Side-chain requirements of an antibody interface with the toxin HigB

A protein surface that mixes nonpolar side chains, charged groups and exposed backbone sets an antibody two tasks: covering the nonpolar atoms, and replacing the hydrogen bonds that polar atoms lose when water is displaced. The target here, a HigB family toxin from a type II toxin-antitoxin system of Pasteurellaceae, presents such a surface across helix, strand and loop.

Target sequence: MIILGKNKLYAYVKKHPNAKSSIEDWIAIMETVQFKKPQDIKDCFRSVDFLAKNHCIFNISGNNHRLFVKVVYVAGNMIVRWIGTHSEYDKVDFNKLIDKGESNETIN

Starting antibody Fv: VH: EVQLVESGGGLVQPGGSLRLSCAASGFTFDDDDTHWVRQAPGKGLEWVARINPDDGDTRYADSVKGRFTISADTSKNTAYLQMNSLRAEDTAVYYCARPDPNSDFYSYDFDYWGQGTLVTVSS VL: DIQMTQSPSSLSASVGDRVTITCRASQDLGPYSPRAIAWYQQKPGKAPKLLIYWARLLKSGVPSRFSGSGSGTDFTLTISSLQPEDFATYYCQQGGDDPWTFGQGTKVEIK

Computed backbone of the complex, before any changes:
């Protein structure tokens, strides 16, 4: 998969050094595999939440960090939309982020 | 905190039987498969068997199929390897091993190993 | 059965040398072949220790001089700067198909 928005991951690691190895592992796996459907992701990750319009949330370092992405299966893209701690995750309405992101999404 | 401890090894005559135990602590057996891997003296590693504790699915190496039986008791967090019709070539250190159930990823590796238990099959 | 063939069977190297060990699967391990591949270090009288999983991911607590690579049927373990504590036997392992299999091992001797 091609990862778009990696800068959000690197900025997060700078603020949260304890996430570094898990985020680097996530990047390394994503760059070596091609997922064609949601089940392919389920086969590789112990915990993932699937949301509307091909969005999903990964658990990073167990439940400590949450990574919110849009998957474009046809193009093989992972679009990083948001990353945060578990407590930050509890405050976010991801359905509203999906709706806002779909209306404001630029071509990259 | 995660530990695997093998027991039940010893000296046995050809054609004899022995039962190995693998006691786990720090996680439950129904989180992932438990495996047995053996190593003959001065030789490499050989995978022997695995069990899925949830559905009881088992797999065996051809070298032990029909002679060895893997089982699990989830209430005791213990896996067993029943070894029947033992042969001299079964002489080895027997390890139990398993993946990390807390990993973010599914993988086909052995994160945790016991210390091993020696089985010697000799007259 | 899938055979894992390691090369070399043994090597001698000096402290600070770059060491490369290769492992070849006799059959294609499927579309996610790196997922099936692990590397272990074993010292005499000890259980094996996991170094690399997913062919390239470093296990926590393993020094960064260890790295893994490969896909398809060909996989490599690299030690970028050999240390005296790296004297051991190294095994590759596949878990993509039953029975799970190990390479024959590579004995690394420090000179």

Numbering is sequential along each chain. Antibody residues are marked heavy or light, and all others belong to the target. Initially, heavy D104, F105 and Y106 in CDR-H3 lie against a surface that includes D25, I29, D43 to R46 and I60 to G62, while the light chain covers the region around T32 and V33. All structures and effects on binding described here come from calculation, not from experiment.

1. Heavy D104->E lengthens an aspartate that pairs backbone to backbone with R46, rests on I60 and hydrogen-bonds to the main chain of S61 and G62. Predicted binding is weaker, and the starting sequence remains the working design. No reliable structure emerges, but the extra methylene may push the carboxylate past its partners.

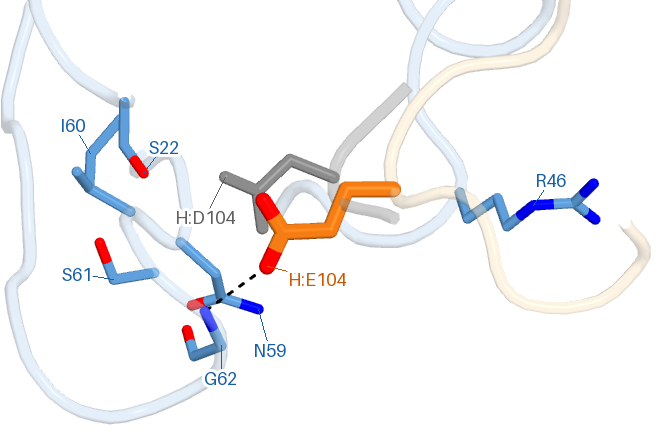
Heavy D104->E near R46, I60, S61 and G62, with the old side chain in gray, the new one in orange and target residues in blue. Dashes in these pictures mark polar contacts in a single prediction; the description keeps to bonds found in a majority of the models.

2. Heavy P101->Q, D104->Y and Y106->K are combined with light L57->H. Besides the aspartate, these replace a proline grazing R46, a tyrosine lying along D43 to R46 and a leucine against D25 and I29. The set is predicted to weaken binding and is dropped. Its binding mode is uncertain, and no single replacement can be blamed.

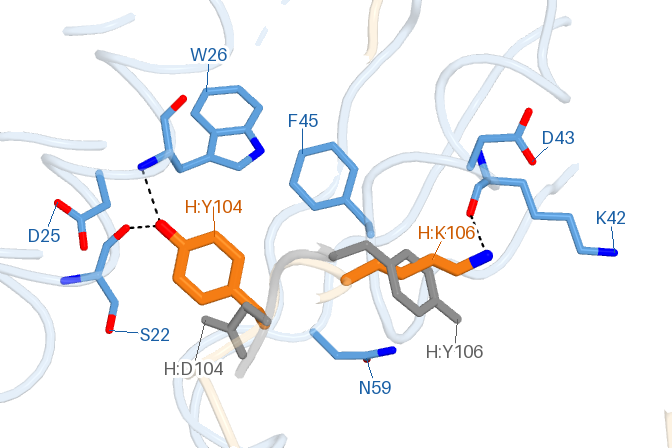
Heavy D104->Y and Y106->K with target residues including S22, W26, D43 and F45.

3. Heavy D32->E extends a CDR-H1 residue that forms a salt bridge with R46. Predicted binding is essentially unchanged, and the aspartate stays. Glutamate makes the same bridge, suggesting that this charge pair accommodates either length.

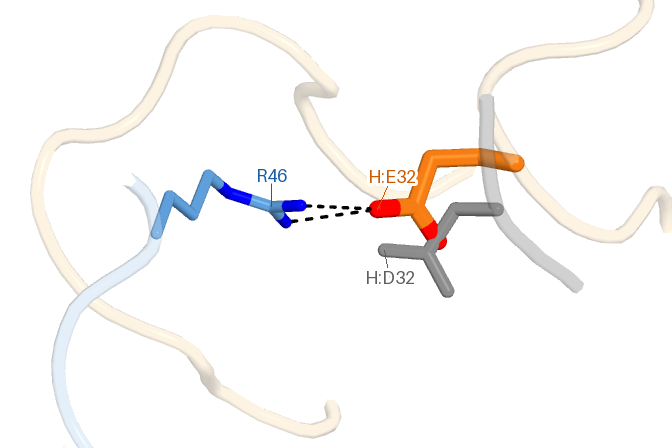
Heavy D32->E beside R46.

4. Heavy S103->K and F105->Y replace a serine whose backbone bonds to R46 and a phenylalanine seated against D25, I29 and F45. A large predicted gain makes this the working design. The lysine preserves the backbone bond, while the tyrosine keeps the ring contacts and adds a hydrogen bond to D25; heavy D100 loses its bond to R46. Giving a ring-covered carboxylate a hydroxyl partner is a plausible benefit, although the two replacements are not tested apart.

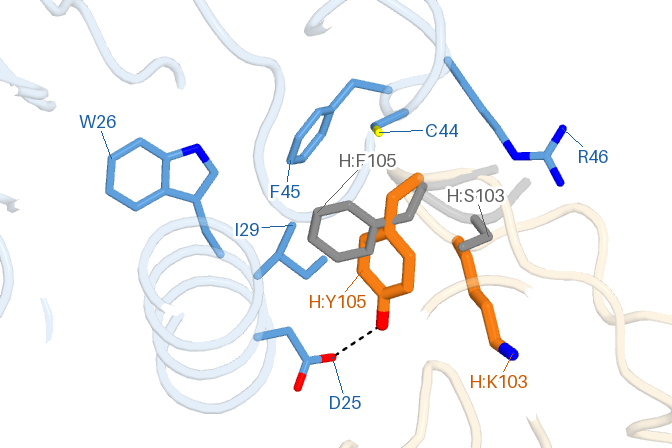
Heavy F105->Y and S103->K with D25, I29, F45 and R46.

5. Heavy P101->E and D104->I alter the proline at the edge of R46 and the aspartate bonded to S61 and G62. Predicted binding is far weaker, so neither is kept. The complex cannot be modelled with confidence. Isoleucine's inability to form side-chain hydrogen bonds may matter, as may a loop loosened by removing proline.

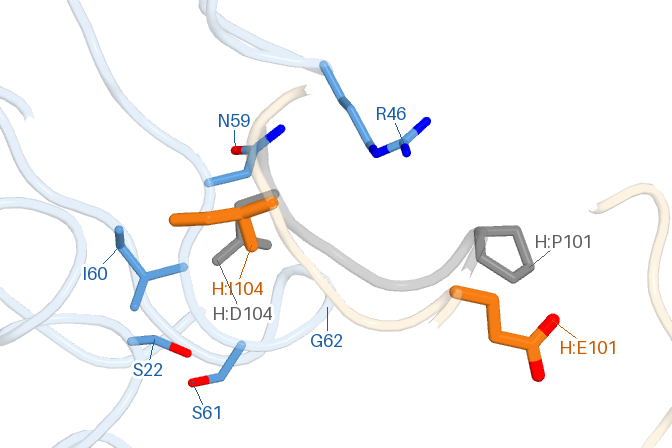
Heavy D104->I and P101->E near R46 and N59 to G62.

6. Heavy D32->S and Y106->R accompany light R35->K and Y53->F. In the working design, heavy D32 only brushes R46, heavy Y106 covers D43 to R46, light R35 bonds to the D43 backbone, and light Y53 bonds to D25. Predicted binding stays about level, and the set is not adopted. The new arginine retains the backbone pairing with C44 and bonds to the K42 backbone, whereas both light replacements give up their hydrogen bonds. Gains and losses may cancel.

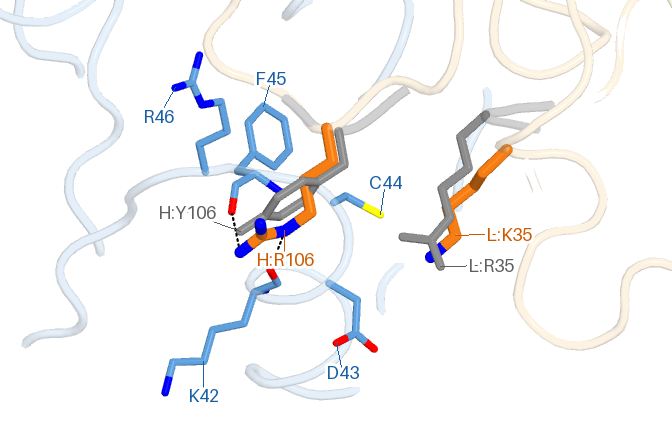
Heavy Y106->R and light R35->K along K42 to R46.

7. Heavy K103->D and D104->W change neighbors that both bond to R46 through their backbones, the second also holding S61 and G62. The pair is computed to be strongly unfavorable and is discarded. The new aspartate bonds to the G62 backbone, and tryptophan spreads over S22, D25, W26, F45, I60 and S61. However, heavy Y105 and light Y53 lose their bonds to D25, so the added bulk probably disrupts polar pairing.

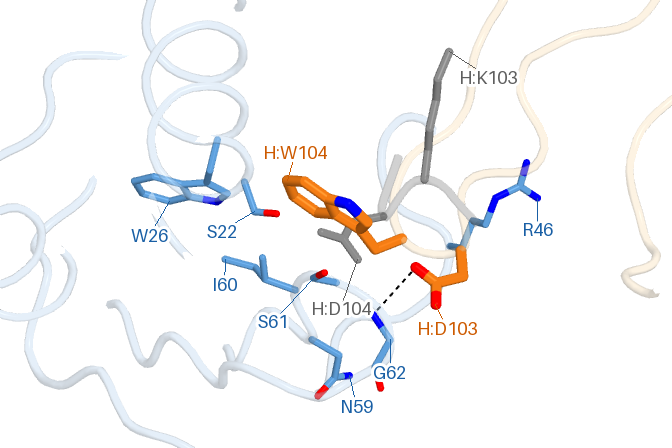
Heavy D104->W and K103->D with S22, W26, R46, I60 and G62.

8. Heavy Y106->D joins light R35->V, Y53->W and L57->I. The first two original residues meet the segment around D43, and the other two meet D25. A large predicted loss leaves the working design as it is. There is no dependable structure, though exchanging an aromatic ring for a carboxylate near D43 could both remove packing and add repulsion.

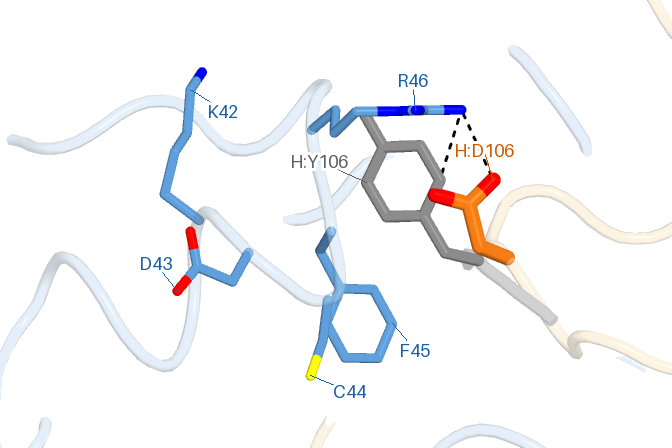
Heavy Y106->D beside K42 to R46.

9. Heavy D32->T and Y106->R come with light Y32->T and L57->W. The original heavy residues respectively skim R46 and cover D43 to R46. Light Y32 contacts V33, F35 and C44 and bonds to D40, while light L57 touches D25 and I29. The combination is predicted to weaken binding greatly and is set aside. Its geometry is unresolved, but heavy R106 also appears in the neutral trial 6, which suggests that the accompanying replacements matter.

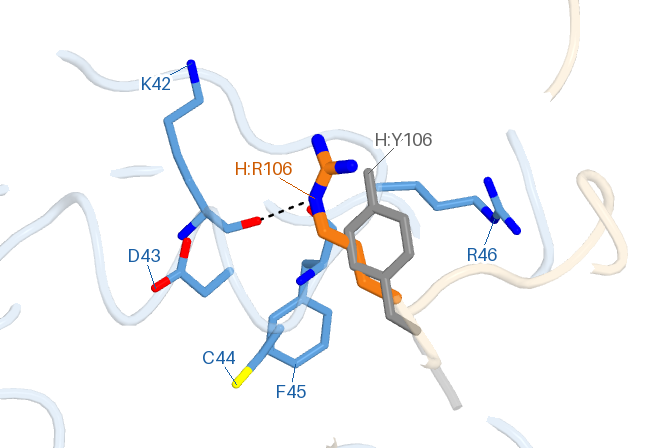
Heavy Y106->R with K42, D43, C44, F45 and R46.

10. Heavy D100->N and S107->T are made with light P31->V and P34->A. Heavy D100 scarcely reaches R46, light P34 rests on T32, and the others have no persistent target contact. Predicted binding is stronger, and all four enter the working design. None of the new residues engages the target appreciably, although light R35 now leans on C44. The contacts do not readily explain the gain; removing two prolines may let CDR-L1 settle differently.

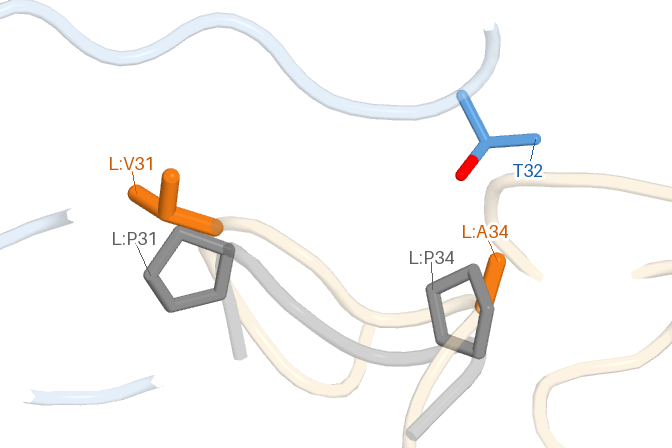
Light P31->V and P34->A near target T32.

11. Light Y53->R replaces a framework tyrosine hydrogen-bonded to D25. The replacement is computed to be favorable and is carried forward. The arginine makes no lasting target contact, but the surroundings shift: light R56 bonds to T32, heavy N102 takes over the backbone bond to R46 from heavy K103, and heavy K103 meets G62. The benefit may come from this rearrangement or from longer-range attraction to acidic residues.

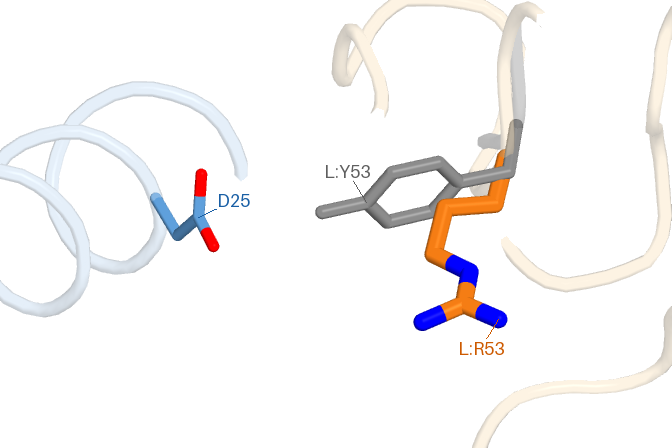
Light Y53->R with D25.

12. Light R35->F exchanges an arginine that lies against D43 and bonds to its backbone. The result is a predicted loss, and arginine is retained. Phenylalanine contacts V33 and C44, while light Y32 loses contact with C44. Nonpolar packing seems a poor substitute for a flexible cation beside this acidic residue.

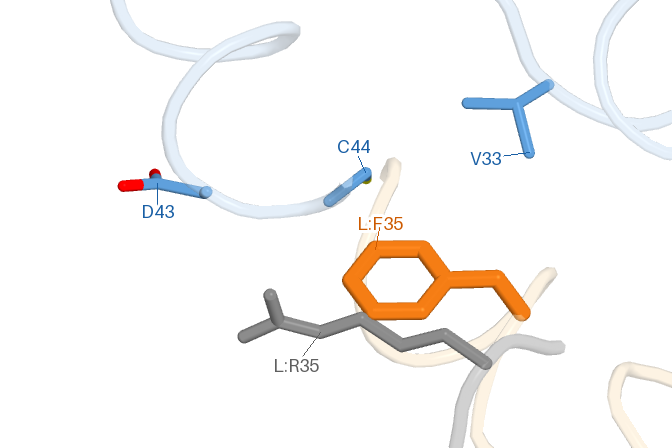
Light R35->F among V33, D43 and C44.

13. Light Y32->K removes a ring that now covers V33, D40 and C44 and hydrogen-bonds to D40. Predicted binding is weaker, so the tyrosine stays. Lysine finds no stable partner, implying that a charge complementary to D40 cannot make up for the fitted ring and its hydroxyl.

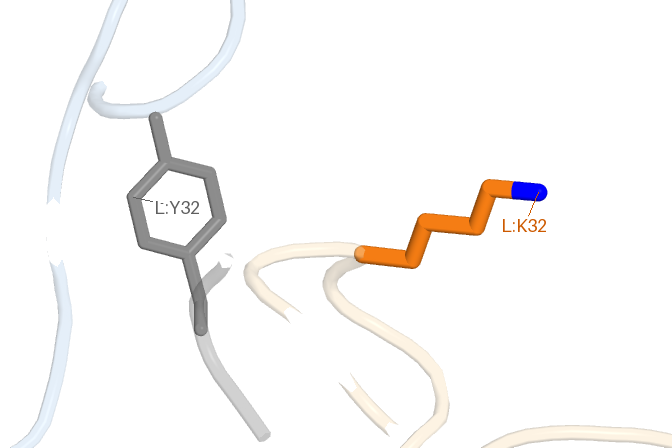
Light Y32->K, with the old binder laid onto the new pose and no target residue near enough to draw.

14. Heavy Y106->R, this time alone, replaces the tyrosine spanning D43 to R46. It is predicted to weaken binding and is not kept. Arginine maintains the backbone pairing with C44 and bonds to the K42 backbone, but loses packing against D43 and F45 and sits close to R46. Reduced coverage and like-charge repulsion probably outweigh the added bond.

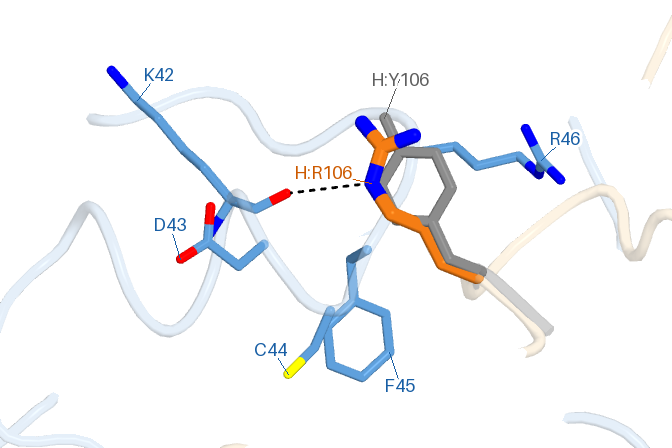
Heavy Y106->R alongside the segment from K42 to R46.

The best design is the one reached in trial 11, with far stronger predicted binding than the start and a confidently modelled interface. It carries heavy D100->N, S103->K, F105->Y and S107->T, and light P31->V, P34->A and Y53->R.

Final sequence: VH: EVQLVESGGGLVQPGGSLRLSCAASGFTFDDDDTHWVRQAPGKGLEWVARINPDDGDTRYADSVKGRFTISADTSKNTAYLQMNSLRAEDTAVYYCARPNPNKDYYTYDFDYWGQGTLVTVSS VL: DIQMTQSPSSLSASVGDRVTITCRASQDLGVYSARAIAWYQQKPGKAPKLLIRWARLLKSGVPSRFSGSGSGTDFTLTISSLQPEDFATYYCQQGGDDPWTFGQGTKVEIK

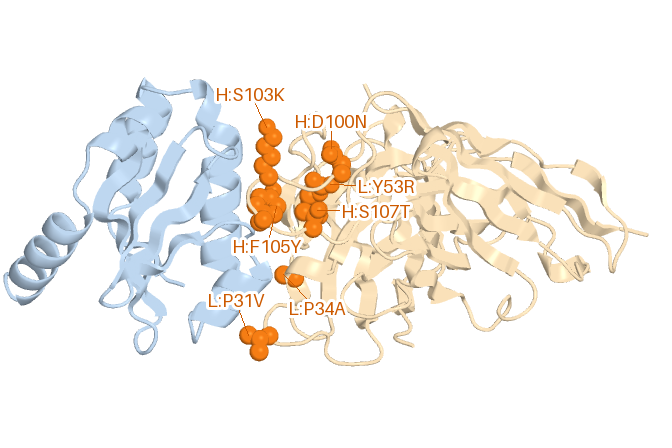
The whole final complex, with the target in pale blue, the binder in pale orange and side chains that differ from the start as orange spheres.

The predictions favor an interface built on three consecutive CDR-H3 residues: a short carboxylate at heavy 104 for the S61 and G62 backbone, a tyrosine at heavy 105 that covers I29 and F45 while bonding to D25, and another at heavy 106 along D43 to R46. The support for heavy Y105 is shared with heavy K103. In the light chain they favor tyrosine at 32 facing D40, arginine at 35 beside D43, and arginine at 53, apparently acting indirectly. Light W54 and L57 supply packing around I29, though neither is varied alone, and the peripheral replacements of trial 10 are favored as a group. The predictions argue against enlarging heavy D104, trading heavy Y106 or light Y32 for a charged side chain, or placing a nonpolar ring at light 35.